# Fitting a nanobody to the strand edge of a dioxygenase

An exposed β-strand poses an awkward chemical problem. Its backbone offers hydrogen bonds, but on this dioxygenase from Pseudomonadaceae it is flanked by arginines, a glutamate and a small nonpolar patch. A binder has to cover that patch while leaving the nearby charges paired or solvated.

Target sequence: MADFESICGYHAHVYFMTSEQEQTAQWIRSQIAERYPDVRIGRWHERPVGPHSQPMYQLAFSVADMPSVLPWLMCNQRGLSILIHPETRDAYREHAEYAAWLGTPLPLNLGALPRTTS

Starting nanobody: EVQLVESGGGLVQPGGSLRLSCAASGFTFSNYVMAWFRQAPGKEREFVAESANPDNTLYGASVVGRFTMSRDDSKNTVYLQMNSLRAEDTAVYYCAARLKGSGWDEYEYWGQGTLVTVSS

Here is the predicted structure of the unmutated complex.
Amino acid sequence: MADFESICGYHAHVYFMTSEQEQTAQWIRSQIAERYPDVRIGRWHERPVGPHSQPMYQLAFSVADMPSVLPWLMCNQRGLSILIHPETRDAYREHAEYAAWLGTPLPLNLGALPRTTS
Amino acid sequence: EVQLVESGGGLVQPGGSLRLSCAASGFTFSNYVMAWFRQAPGKEREFVAESANPDNTLYGASVVGRFTMSRDDSKNTVYLQMNSLRAEDTAVYYCAARLKGSGWDEYEYWGQGTLVTVSS
Repeated sequence: MADFESICGYHAHVYFMTSEQEQTAQWIRSQIAERYPDVRIGRWHERPVGPHSQPMYQLAFSVADMPSVLPWLMCNQRGLSILIHPETRDAYREHAEYAAWLGTPLPLNLGALPRTTS
Repeated sequence: EVQLVESGGGLVQPGGSLRLSCAASGFTFSNYVMAWFRQAPGKEREFVAESANPDNTLYGASVVGRFTMSRDDSKNTVYLQMNSLRAEDTAVYYCAARLKGSGWDEYEYWGQGTLVTVSS
């Protein structure tokens, strides 16, 4: 059981590809910024970066905000793919083993992620 | 010894722009999340932006869309480009560093701060 992992927060990655999806992704981003002022909001990436196979932006939120932010995303994802994972010391595991998806899961380039080293 | 040295603060009019820099030394830069915080007089310190690597930058909701943080690992330096400045952006701005994977409030190293005043 992995409940003793040091989870310091959560990330959501909101993916988009088409112009319609971009409009929805922008709407989600602005709603999160207004409704949940403590959420940290990532840059708009118009091209794939890191493990992400298509354009996206990141949202980061606290353990305390998870019970508010996650249900809102569930109810308002409007057909987008959204990756949810905890923030730990192991980025590879976060995306490989600890990932949850809203909508259609997308392939991730896990080889782009650093493995935990001392 | 670890040092974080901020520069670039000053007086600017509302709607104006300012660019802050923070030079870091004394630790392996690529192992750290670098951040900007700010503190206005009589208020609690507020998260502004953080960067775990050049492609991973997060912002506080009050500054997203107006501020841009960047990170140059080859120079051990981070920057904060502040655009569309408002009176409420007046604060002392601090550079900070936390080890990747640590808690969000576990910033180990802090700079001295640089004052930004937005006033007409």

All structures and binding outcomes here are computed, and none has been tested by experiment. Numbering runs sequentially along each chain, without an antibody scheme.

At the start, the nanobody's CDR2 lies along the strand, with Tyr59 pairing backbone to backbone with target Ile41 and Leu58 resting beside it. Binder Glu50 forms a salt bridge with target Arg40. From CDR3, Arg98 pairs with target Glu87, and Trp104 covers the patch around target Ala60 and Phe61. Each candidate is compared with the parent, the best design up to that point.

## K100R + S102F

With K100R + S102F in CDR3, the candidate scores far below the parent. Lys100 has no lasting contact, and Ser102 only grazes target Cys8. The new loop yields no reliable binding geometry, so neither swap can be singled out.

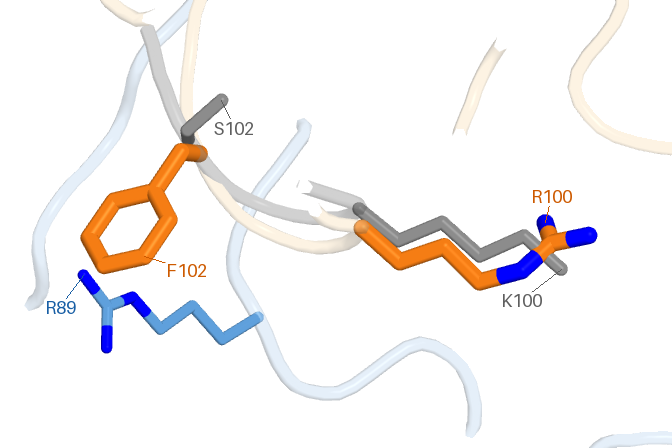
K100R + S102F overlaid on the parent's pose near target Arg89, with old side chains gray, new ones orange and target residues blue. Only one of the repeated predictions is pictured each time, with dashes for its possible hydrogen bonds; the text follows the consensus of the predictions, so the two can differ.

## G101Y + S102F + W104F

The CDR3 combination G101Y + S102F + W104F is computed to be unfavorable. Two small residues at the rim become aromatic, while Trp104 loses the indole NH that can bond to target Glu87. Crowding is plausible, but the complex is too uncertain to show it.

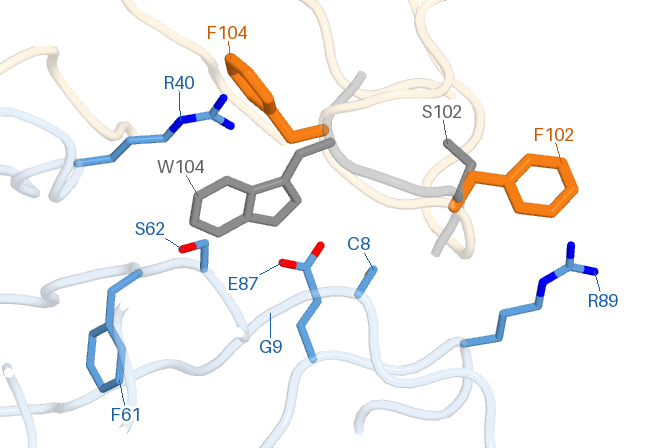
S102F and W104F overlaid on the parent's pose, with target Cys8, Arg40, Phe61, Glu87 and Arg89.

## T57W + L58H + Y59V

Rewriting CDR2 with T57W + L58H + Y59V is predicted to be strongly deleterious. The original residues follow the target strand from Arg40 to Arg43, and their replacements find no dependable placement. A polar histidine may suit Leu58's snug site poorly, though any of the swaps could contribute.

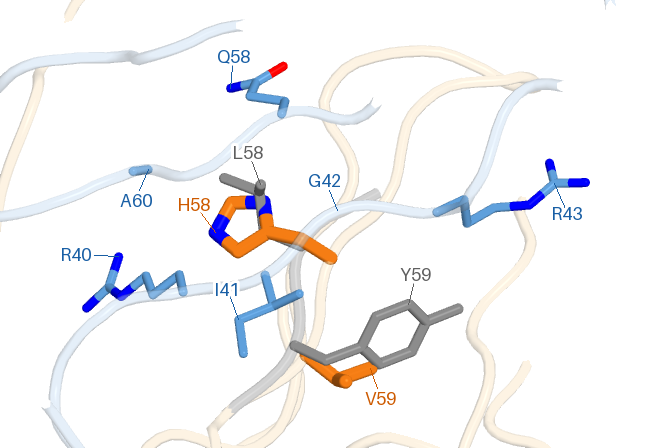
L58H and Y59V overlaid on the parent's pose beside target Arg40 to Arg43, Gln58 and Ala60.

## D105G

D105G is predicted to be beneficial and becomes the parent. Neither residue at this CDR3 position holds a steady target contact, although binder Pro54 gains a backbone hydrogen bond to target Arg43. The effect seems indirect: glycine may let the loop beside Trp104 settle more comfortably.

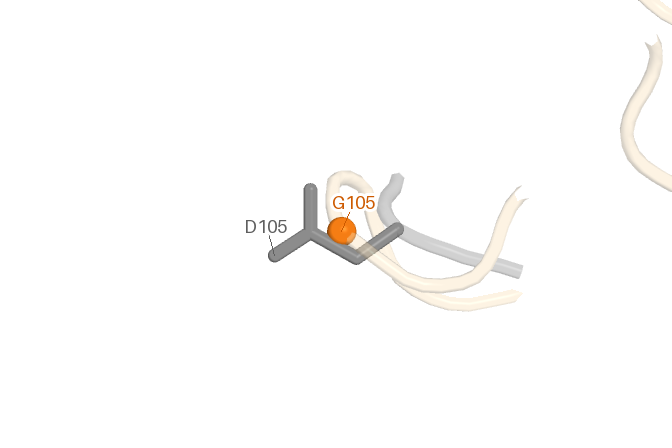
D105G, with no target residue close enough to be drawn.

## S102F + W104F

The S102F + W104F candidate is expected to be a weaker binder. Phe102 reaches target Arg89, and Phe104 covers the same patch as tryptophan, but the hydrogen bond to target Glu87 disappears, as does Pro54's bond. The added aromatic contact apparently does not make up the cost.

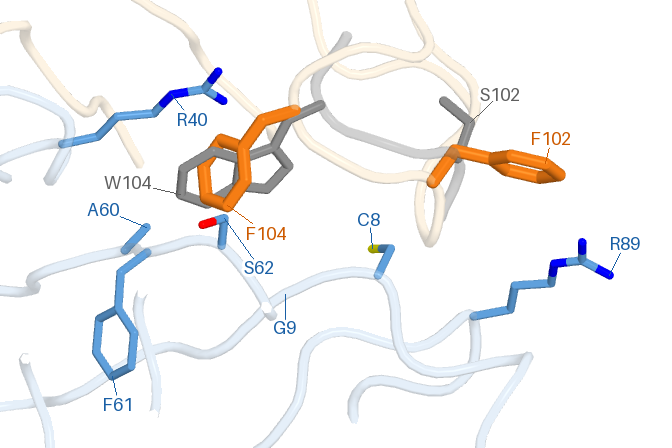
S102F + W104F among target Cys8, Arg40, Ala60, Phe61 and Arg89.

## V33I + K100R + W104F

Together, V33I + K100R + W104F score above the parent, and all are carried forward. Ile33 in CDR1 makes no steady contact, and Arg100 just brushes target Arg89. Phe104 keeps the patch and trades the bond to target Glu87 for a backbone hydrogen bond to target Arg40, which binder Tyr107 now bonds to as well. Pro54's bond is lost.

No swap can claim the gain alone. Still, K100R and W104F previously fared poorly only in company with S102F, which casts suspicion on Phe102.

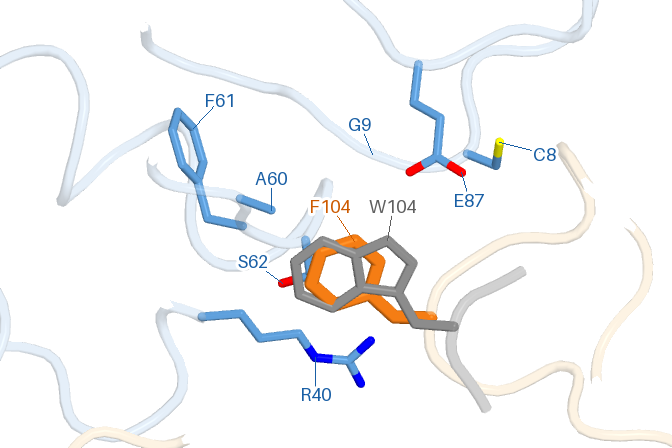
W104F with target Arg40, Ala60, Phe61, Ser62 and Glu87.

## G103S

Small as it is, G103S is computed to be highly unfavorable. Gly103 in CDR3 only skims target Cys8, yet with serine the binder cannot be placed reliably. The turn may need a backbone conformation, or a clearance, that only glycine allows.

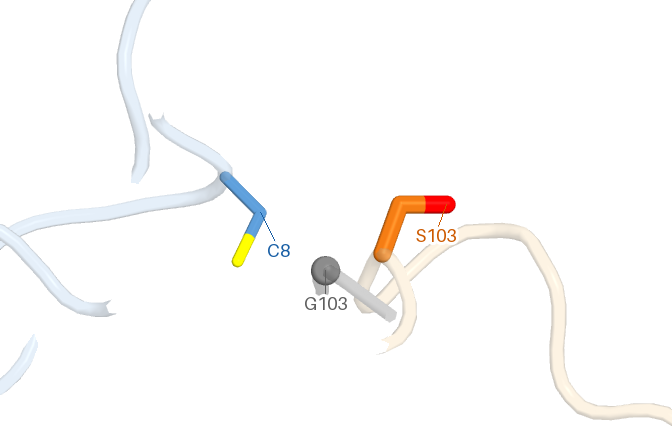
G103S overlaid on the parent's pose next to target Cys8.

## R98L

R98L scores far below the parent. Arg98 sits uncomfortably near target Arg40 but forms a salt bridge with target Glu87. Leucine can make neither interaction, and no convincing complex emerges. The salt bridge is probably worth more than the repulsion costs.

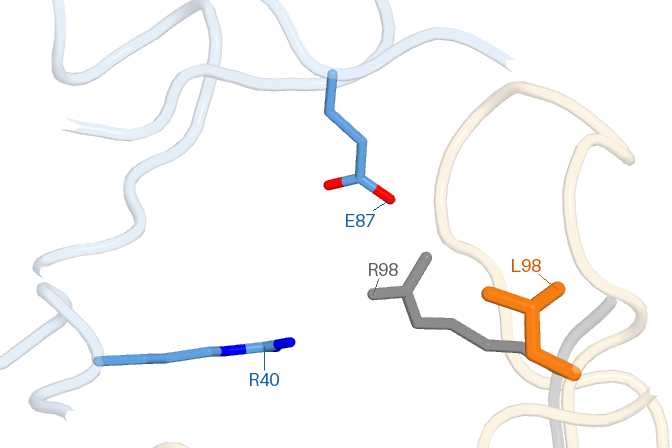
R98L overlaid on the parent's pose with target Arg40 and Glu87.

## S102G + F104Y

The pair S102G + F104Y is predicted to be harmful. Gly102 only grazes target Arg89, while Tyr104 leaves the patch for target Cys8, and Tyr107 loses its bond to target Arg40. The hydroxyl may be hard to bury, or the extra glycine may loosen the loop.

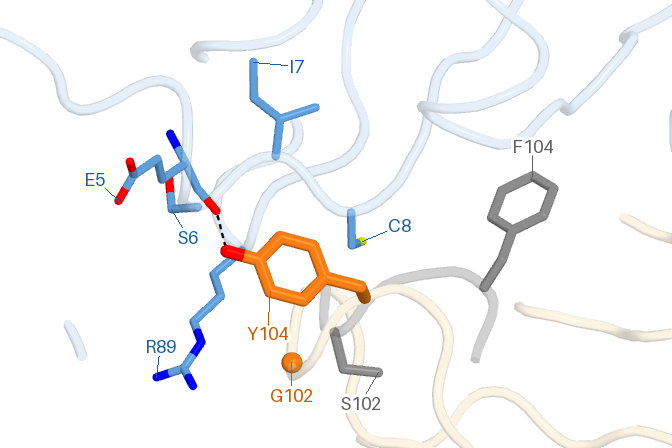
S102G + F104Y near target Glu5 to Cys8 and Arg89, with the parent overlaid on the new pose.

## P54L + G101F + F104M

Combining P54L + G101F + F104M gives what is expected to be a weaker binder. Leu54 in CDR2 loses proline's light touch on target Arg43, and Phe101 leans against target Arg89. Met104 preserves most of phenylalanine's contacts, and Leu58 picks up target Ile41. However, Arg98's salt bridge and Tyr107's hydrogen bond both go, perhaps outweighing the new packing.

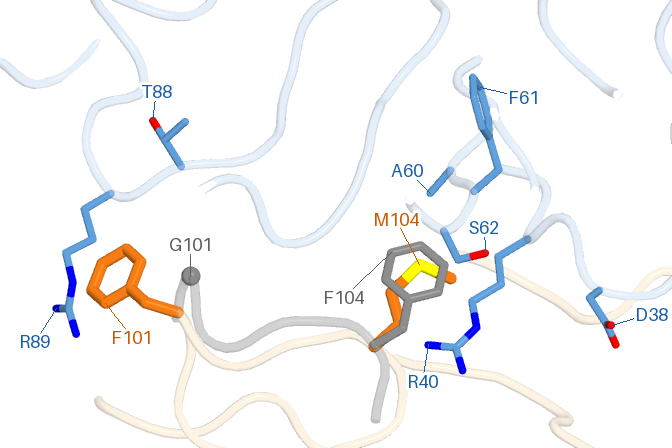
G101F and F104M with target Arg40, Ala60, Phe61, Thr88 and Arg89.

## Y59F

Y59F is predicted to be neutral, so the parent stays. This CDR2 residue bonds to target Ile41 through its backbone, which phenylalanine does equally well. The hydroxyl appears dispensable.

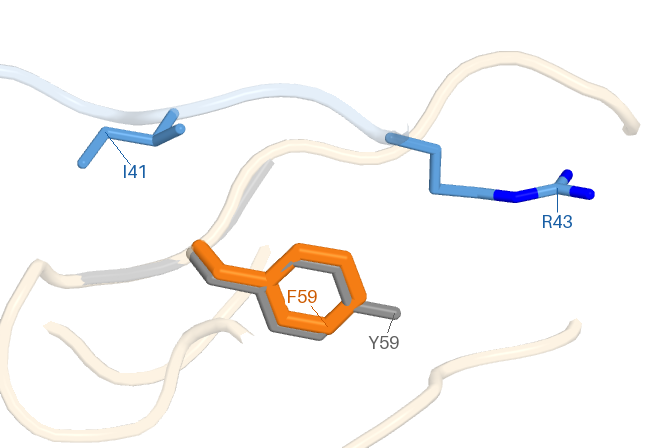
Y59F beside target Ile41 and Arg43.

## L58W

For L58W, the computed effect is severely unfavorable. Leucine fits among target Arg40, Gln58 and Ala60, whereas tryptophan leaves the binding geometry unresolved. The indole is probably too large to fit while the backbones stay paired.

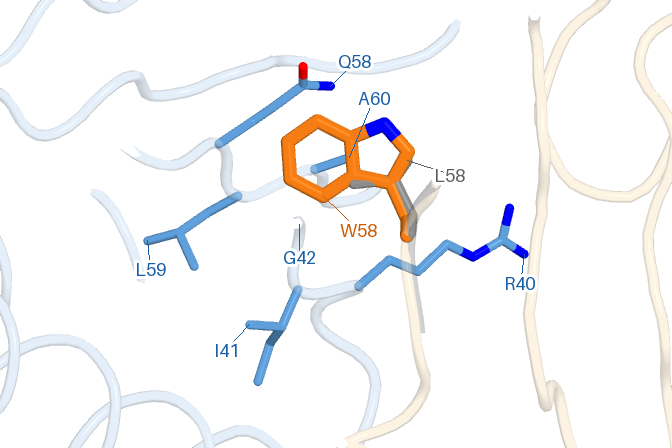
L58W overlaid on the parent's pose among target Arg40, Ile41, Gln58 and Ala60.

## N56D + T57I

In CDR2, N56D + T57I is predicted to be helpful, and this candidate takes over as parent. Asp56 turns a glancing contact with target Gln58 into a hydrogen bond. Thr57 had a hydrogen bond to target Arg43; Ile57 pairs with that residue backbone to backbone and also lies against it. Isoleucine favors extended strands, which may help prolong the pairing.

Elsewhere, binder Asp55 gains a backbone bond to target His45, binder Ala61 meets target Pro37, and Arg100 forms a salt bridge with target Glu94. The two swaps' shares cannot be separated.

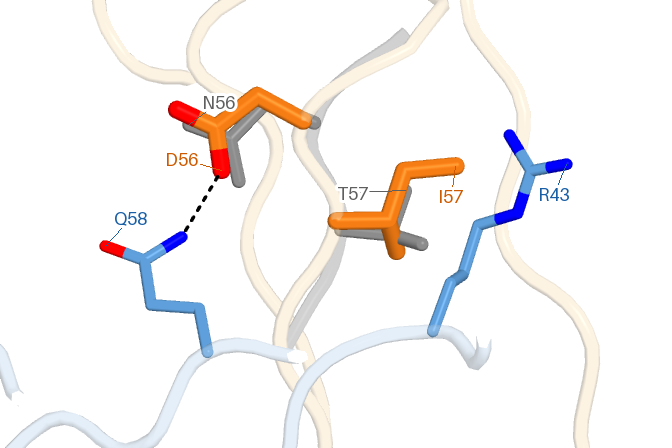
N56D + T57I with target Arg43 and Gln58.

## L58I

The isomeric swap L58I is predicted to be strongly harmful. Isoleucine contacts target Arg40, Ile41 and Gly42 but no longer reaches target Gln58 and Ala60. Binder Ala61 and Tyr107 lose their contacts with target Pro37 and Arg40, respectively, although Arg98 escapes its like-charge neighbor. Branching nearer the backbone seems to spoil the fit, so hydrophobicity alone is not enough.

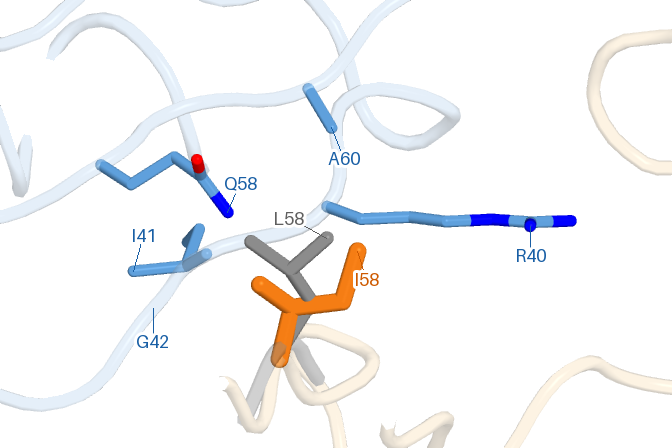
L58I among target Arg40, Ile41, Gly42, Gln58 and Ala60.

## D55N + S102Y + F104L

The candidate carrying D55N + S102Y + F104L is expected to be a much weaker binder. Asn55 loses the backbone bond to target His45. Tyr102 lies against target Arg89 and hydrogen-bonds to it, but Leu104 retains only target Arg40 from phenylalanine's broad footprint. A gain at the rim seems a poor trade for losses at the center.

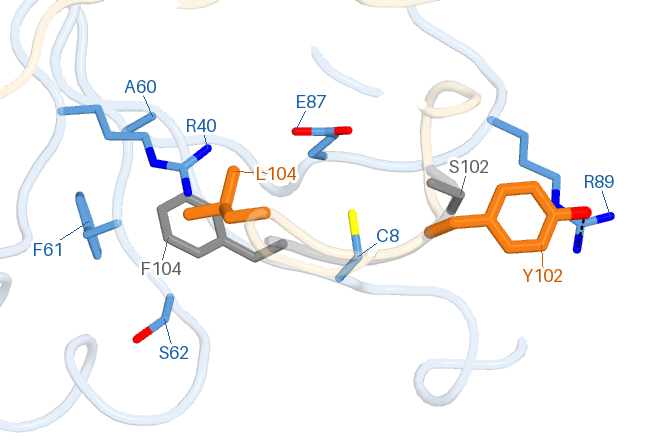
S102Y and F104L with target Arg40, Ala60, Phe61, Glu87 and Arg89.

## I33V + R100A + G103A

I33V + R100A + G103A scores well below the parent, by a large margin. Val33 drops a light contact with target Glu87, and Ala100 gives up both the packing against target Arg89 and Ala91 and the salt bridge to target Glu94. Ala103 still skims target Cys8, but Arg98 and Gly101 let go of target Glu87, and Asp56 of target Gln58. This fits a need for glycine at 103, though losing Arg100 could also explain it.

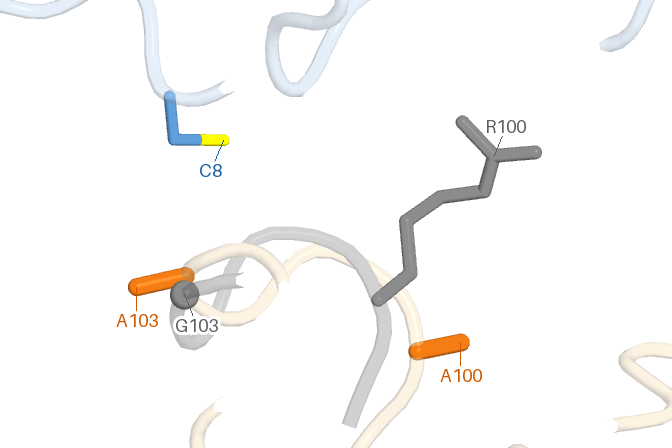
R100A and G103A near target Cys8, with the parent overlaid on the new pose.

## I33K + L58D + G101E

Introducing charges with I33K + L58D + G101E is computed to be unfavorable. Lys33 forms a salt bridge with target Glu87, while Arg98's bridge and Gly101's backbone bond to that residue vanish. Glu101 only brushes the rim. Asp58 hydrogen-bonds to target Gln58 but leaves target Ala60, and binder Asp55 and Ala61 lose their holds on target His45 and Pro37. The new polar contacts seem merely to displace better ones.

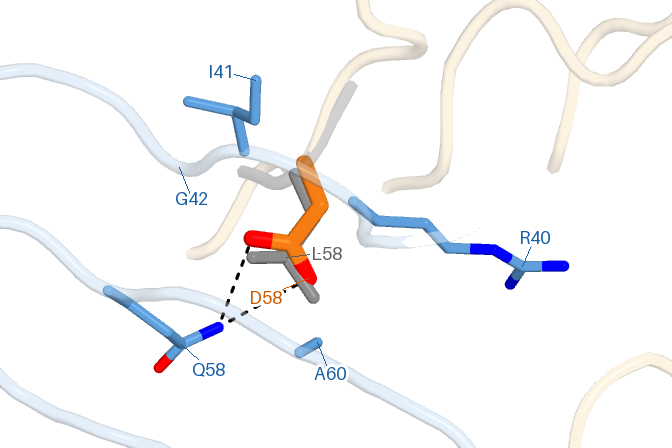
L58D among target Arg40, Ile41, Gln58 and Ala60.

## P54L + Y59I + F104V

P54L + Y59I + F104V is predicted to be highly deleterious. Leu54 grazes target Arg43 as proline did, and Ile59 keeps the backbone pairing. Val104, however, reaches only target Cys8, and the hydrogen bonds from Asp56 and Tyr107 are lost. Valine is probably too short to cover the patch, though it is not tested alone.

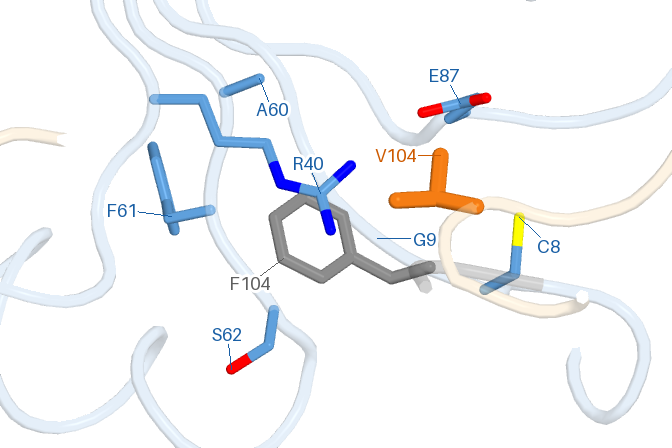
F104V with target Cys8, Arg40, Ala60, Phe61 and Ser62.

## What this target wants

The best design carries V33I + N56D + T57I + K100R + W104F + D105G. It scores far above the starting nanobody, and its interface is predicted with confidence.

Final sequence: EVQLVESGGGLVQPGGSLRLSCAASGFTFSNYIMAWFRQAPGKEREFVAESANPDDILYGASVVGRFTMSRDDSKNTVYLQMNSLRAEDTAVYYCAARLRGSGFGEYEYWGQGTLVTVSS

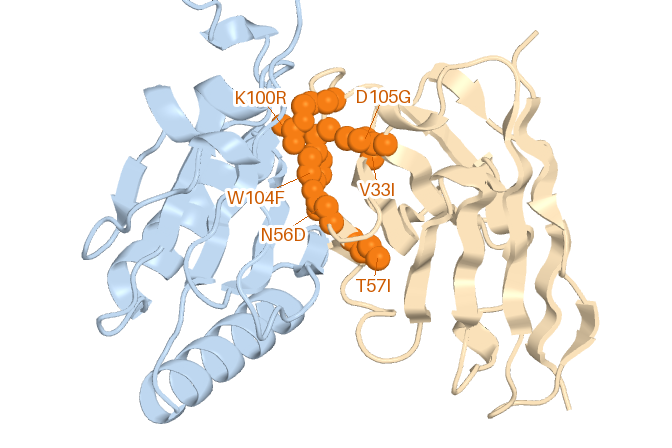
The final complex, with the target pale blue, the binder pale orange and side chains that differ from the start as orange spheres.

The predictions favor a CDR2 that pairs its backbone with the target strand, through Ile57 to target Arg43 and Tyr59 to target Ile41, with Asp55 and Asp56 adding hydrogen bonds. Position 59 accepts phenylalanine too, whereas 58 prefers leucine to both a bulkier ring and a β-branched isomer.

In CDR3, they favor a flat, largely nonpolar ring at 104 over the patch at target Ala60 and Phe61, with glycine on either side. Around it, charges are best kept paired: Arg98 with target Glu87, Arg100 with target Glu94, and Glu50 with target Arg40, which binder Phe47 and Tyr107 also engage.

The predictions argue against removing Arg98, adding a side chain at 103 or reshaping Leu58. Aliphatic residues at 104 and bulky ones at 101 or 102 also look unpromising, although they appear only in combinations.